# Editing a minibinder against a Mitsuokella multacida cation transporter

The starting design is a lysine-rich minibinder of 64 residues, with three helices and no reliably predicted position on its target. That target is a cation transporter from Mitsuokella multacida, possibly just one domain of it.

Target sequence: MRALFASGKVPELPAAAGAREEVLPSGAEVETIPVPEPHAERKPAPAAETLPQRSYRIEVDCANCANLMEQAANKVDGVKHAAINFMMQEMKVEFERDADQQSVMERVREACKKIEDDCEIYI

Starting design: MDEEEVIKRIKNSIPVLKKQLGPDASDAEVLKYYKKFLKRLKKKKKKRINLIIKIIKKILKKLK

All structures and binding outcomes here are computed, not measured. Each step edits the parent sequence, meaning the best design so far.

## Positions along the three helices

Step 1 is K19R in binder helix 1. Without a settled pose, the old lysine has no assignable contacts. With K19R, predicted binding comes out about equal to that of the parent sequence. The arginine keeps the positive charge and only grazes target N67. The edit is not kept.

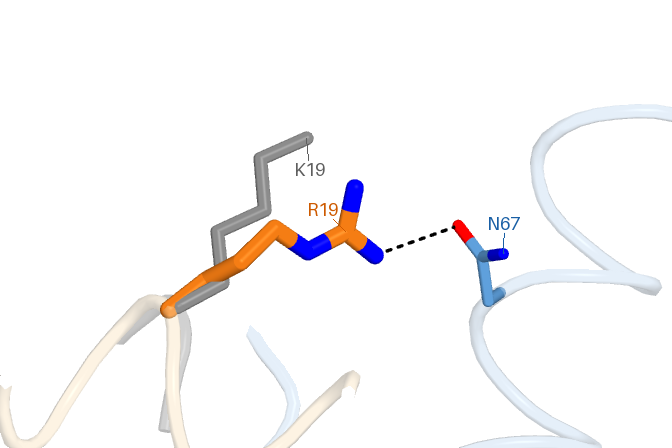
K19R beside target N67, with the old side chain in gray, the new one in orange and target residues in blue. The close-ups each come from a single predicted structure, whose polar contacts are dashed; the text follows the consensus of the predictions, so the two can differ.

Step 2, F37E, replaces a helix 2 phenylalanine whose partners are likewise unknown. Grafting F37E onto the parent sequence loosens its predicted grip on the target. The pose stays uncertain, though trading a hydrophobic ring for a charge may remove a useful packing surface. The edit is dropped.

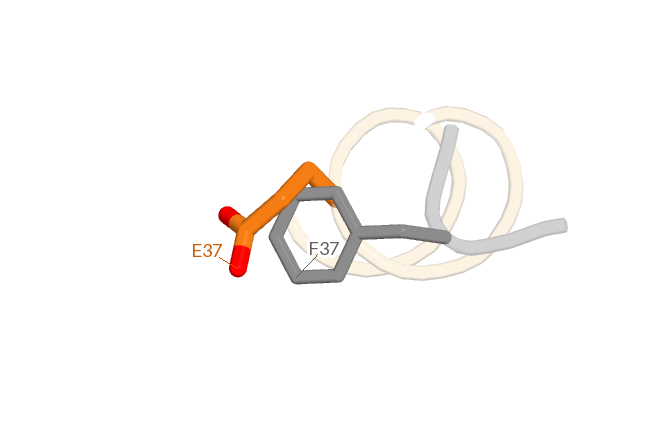
F37E, with the old binder laid onto the new pose and no target residue close enough to draw.

Step 3 is Q20E/F37S, in helices 1 and 2, and neither old residue has known contacts. When the pair is applied, contact with the target should weaken. No clear pose emerges, and this step cannot separate the added charge from the lost ring. Both edits are dropped.

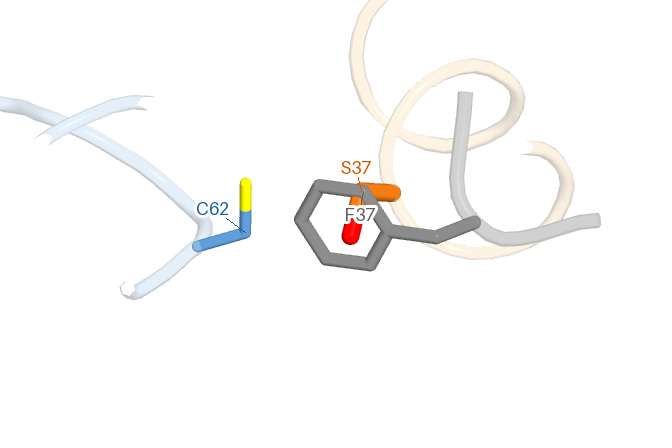
F37S near target C62, with the old binder laid onto the new pose.

Step 4, R48I, changes a helix 3 arginine with no defined partner. When you put R48I into the binder, predicted affinity falls. The variant cannot be placed reliably either, but the lost positive charge may matter to a target with many acidic residues. R48 stays.

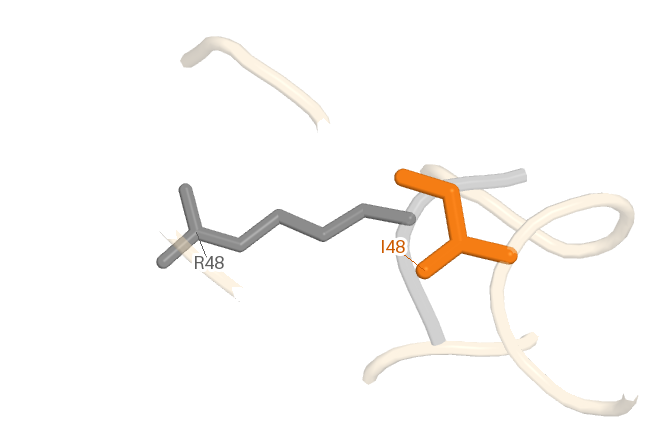
R48I, with the old binder laid onto the new pose and no target residue within drawing range.

Step 5 is L38R, at a helix 2 leucine whose contacts are unresolved. Predicted affinity after L38R stands below that of the parent sequence. Placement remains doubtful. A charged side chain may disturb hydrophobic packing, within the binder or against the target, and the leucine is retained.

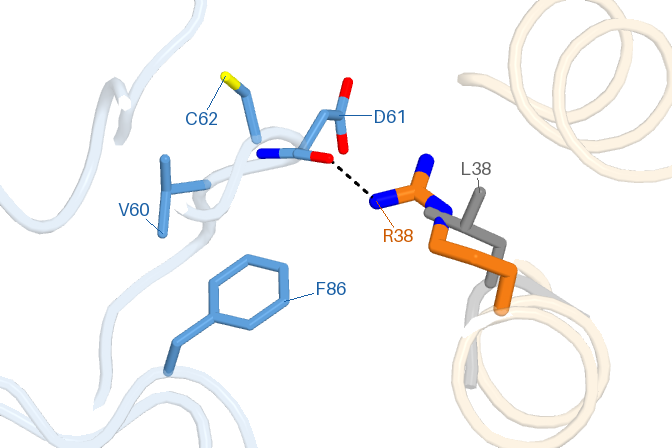
L38R with target V60, D61, C62 and F86.

Step 6, Y33H, exchanges a helix 2 tyrosine, also without established partners. With Y33H, modelled binding comes out roughly level with the parent sequence. The smaller ring brings no dependable pose, so there are no contacts to interpret. The edit is set aside.

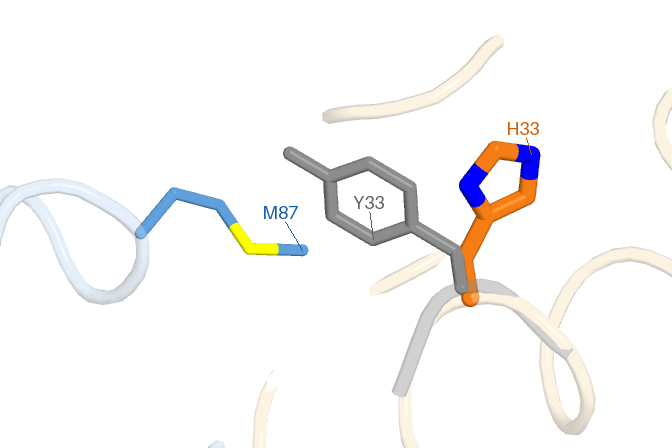
Y33H beside target M87.

Step 7, R48G, returns to the unplaced arginine of helix 3. Grafting R48G onto the parent sequence loosens its computed grip, and the pose is still unresolved. Glycine can destabilize a helix, but since isoleucine also does worse, losing the arginine is the simpler explanation. The edit is discarded.

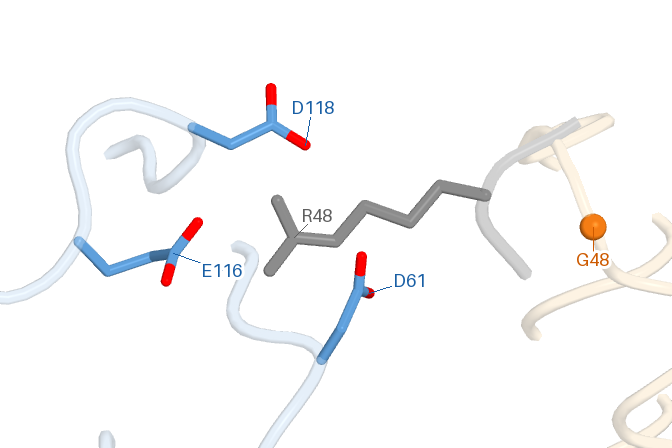
R48G with target D61, E116 and D118.

Step 8 is N12Q, at a helix 1 asparagine with no assignable contacts. When N12Q is applied, contact with the target should persist about unchanged. The amide gains one carbon of reach, and the binder still has no settled position. The starting design remains the parent sequence.

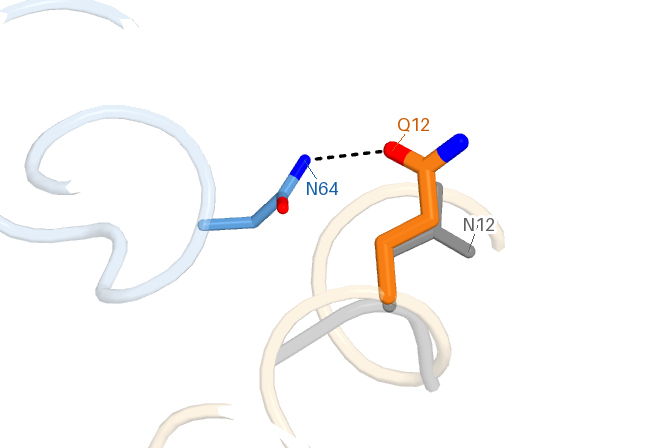
N12Q beside target N64.

## Helices 1 and 2 and the adjoining loop

Step 9, F37I, revisits the helix 2 phenylalanine, whose partners are still undefined. When you put F37I into the binder, predicted affinity rises. The binder now has a credible pose, with I37 packed against target F86 and M87. A compact hydrophobic side chain probably fits this nonpolar patch better than a bulky ring, while glutamate or serine would offer it little. F37I is carried forward.

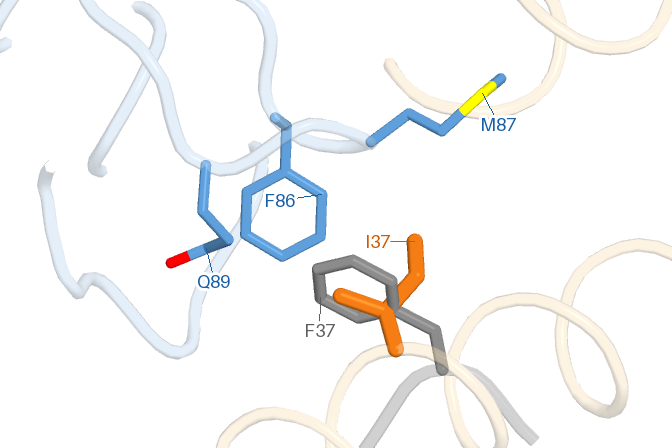
F37I with target F86, M87 and Q89.

Step 10 is N12D, where the binder's asparagine now rests against target N64. Predicted affinity after N12D stands above that of the parent sequence. The aspartate touches the same residue, so contacts alone do not explain the gain. Its charge may help in this very basic binder, which would fit the lack of change with neutral glutamine. N12D is kept.

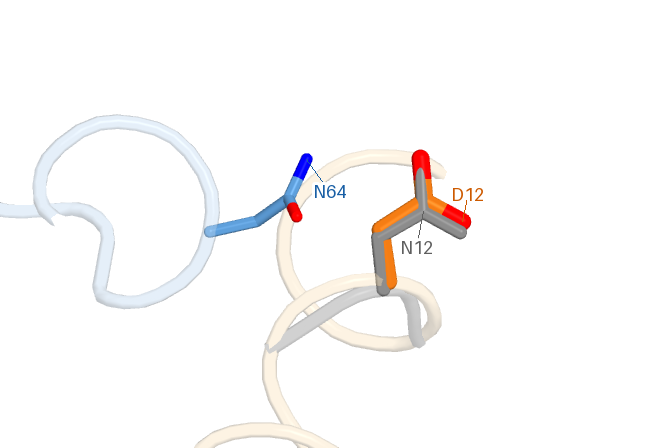
N12D beside target N64.

Step 11, L41M, lies in the binder loop after helix 2, where leucine packs against target E59, D61 and Q89. With L41M, predicted binding comes out stronger than for the parent sequence. Methionine keeps those contacts and adds target V60, while binder K43 comes to lie against target E59. The flexible, unbranched side chain may follow this surface more closely. L41M joins the parent sequence.

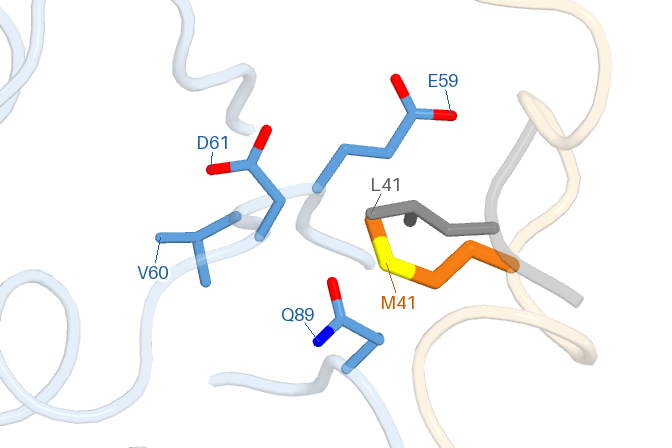
L41M with target E59, V60, D61 and Q89.

Step 12 is I37P, replacing the isoleucine that meets target F86 and M87. Grafting I37P onto the parent sequence greatly loosens its predicted grip, and the defined pose is lost. Proline lacks the backbone NH needed for helical hydrogen bonding, so it probably distorts helix 2 while also giving up the isoleucine's packing. I37 stays.

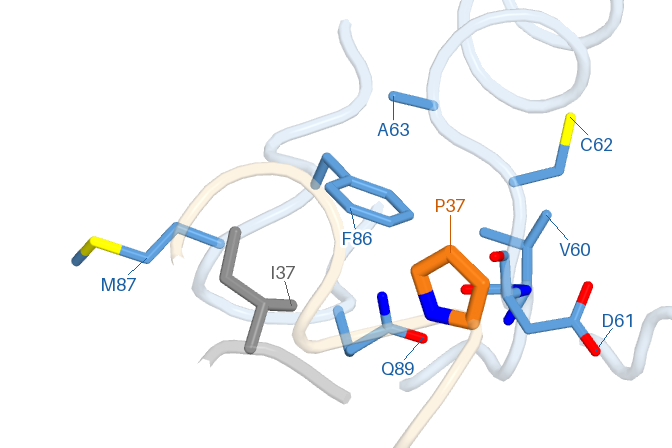
I37P laid onto the earlier design's pose, with target residues including D61, F86 and M87.

Step 13 is Q20E/I37P. Binder Q20 has no lasting target contact, while I37 sits against target F86 and M87. When both edits are applied, contact with the target should weaken sharply. The binder again loses its pose. Proline alone is enough for that, so the glutamate's share is unclear, and neither edit is kept.

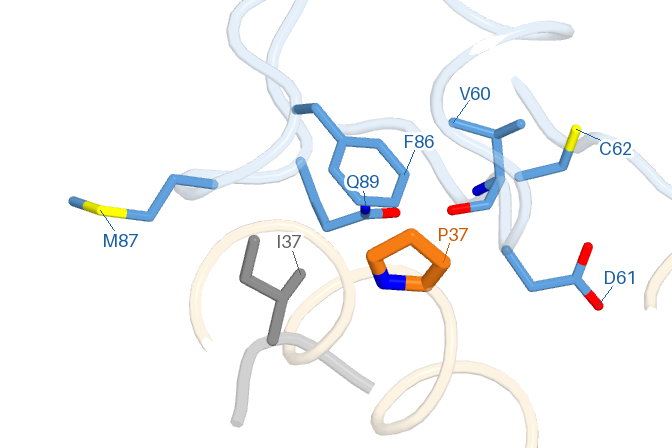
I37P from the double edit, laid onto the earlier design's pose, with target residues including F86, M87 and Q89.

Step 14 is Q20E alone, at that same non-contacting glutamine. When you put Q20E into the binder, predicted affinity falls steeply and no reliable pose remains. No lost contact at this position accounts for the drop. The charge might upset the binder's fold or its approach to the target. Q20 is retained.

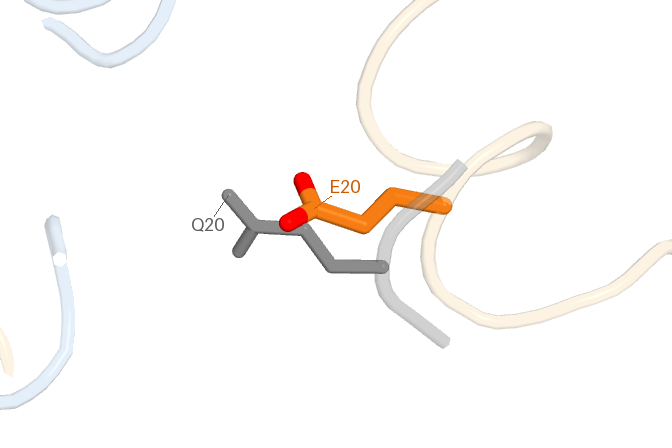
Q20E laid onto the earlier design's pose, with no target residue near enough to draw.

## The loop and the outer helices

Step 15 is K19R/K42P. Binder K19 has no steady partner, and K42 in the loop only brushes target R57 and E59. Predicted affinity after K19R/K42P stands above that of the parent sequence. R19 grazes target N67, and P42 packs against target E59. Proline may stiffen the loop in a useful shape. K19R alone made little difference, but on another background, so neither edit can take sole credit. Both are carried forward.

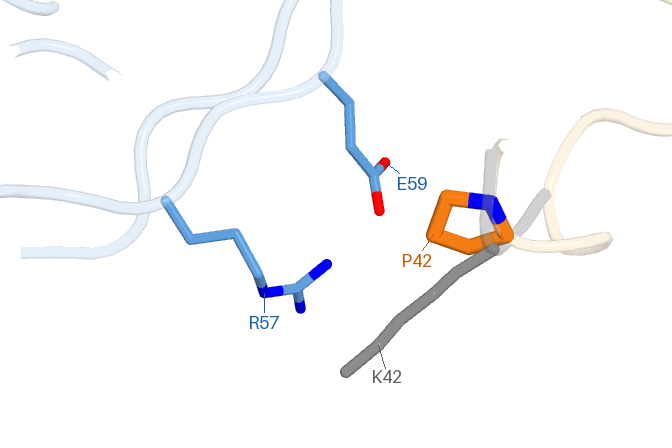
K42P with target R57 and E59.

Step 16, I52L, changes a helix 3 isoleucine that leans on target D61. With I52L, modelled binding comes out weaker than for the parent sequence. Leucine still touches D61, but binder V16 loses contact with target N67. The different branching may shift how the helices pack and ease helix 1 away from the target. I52 stays.

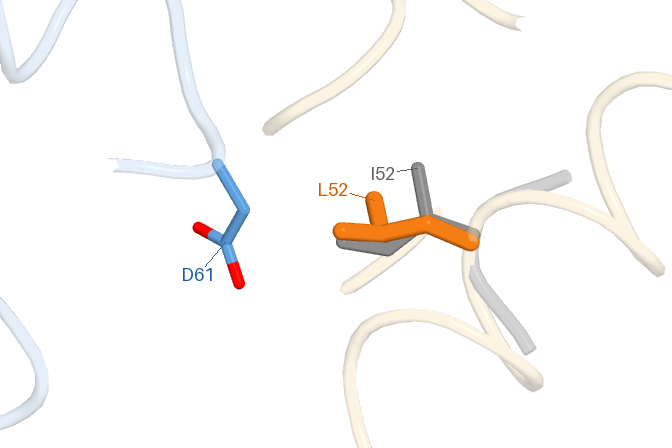
I52L beside target D61.

Step 17 is K45R in the binder loop. The lysine forms salt bridges with target D118 and E120, and also packs against D118 and hydrogen-bonds to its backbone. When K45R is applied, contact with the target should strengthen. Arginine keeps the salt bridge and backbone bond to D118, but trades E120 for packing and a salt bridge with target E59. Binder R48 and I49 gain packing against target D61, while binder M41 leaves target Q89. The broad guanidinium group probably spans the acidic residues better and draws helix 3 closer. K45R is kept.

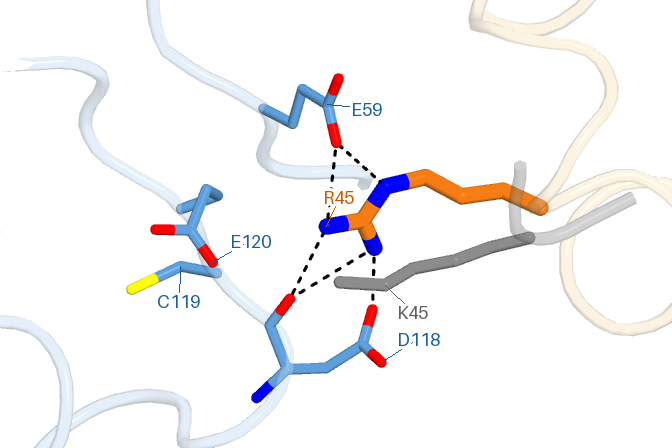
K45R with target E59, D118, C119 and E120.

## The assembled interface

The best design carries N12D/K19R/F37I/L41M/K42P/K45R. It is predicted to bind far better than the starting design, and its interface is modelled with confidence.

Final design: MDEEEVIKRIKDSIPVLKRQLGPDASDAEVLKYYKKILKRMPKKRKKRINLIIKIIKKILKKLK

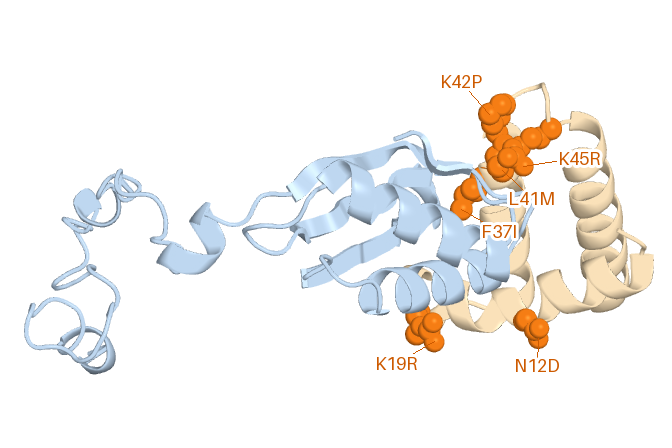
The final complex, with the target in pale blue, the binder in pale orange and the side chains that differ from the start as orange spheres.

## What the target wants from a binder

The predictions favor hydrophobic cover for target F86 and M87. Isoleucine is the best residue tried at binder position 37, and binder L17, Y33 and Y34 pack on the same patch. Along target E59, V60 and D61, the predictions favor methionine at binder position 41, with P42 alongside, although that proline was only tested in a pair. Binder L38, I49 and I52 also lie against target D61, and binder Y34 hydrogen-bonds to its backbone.

The target's acidic residues appear to want long, basic side chains. Binder R45 bridges target E59 and D118, and binder R48 pairs with target D61, E116 and D118. Binder K44 and R9 add salt bridges to target E59 and E116 respectively. At target A63 and N64, the modelled partners are smaller: binder S13 hydrogen-bonds to the backbone, V16 packs, and aspartate is preferred at position 12.

Within the binder, the predictions argue against proline or glutamate at 37, arginine at 38, leucine at 52 and giving up the arginine at 48. They also disfavor glutamate at 20, even though the glutamine there makes no steady contact with the target.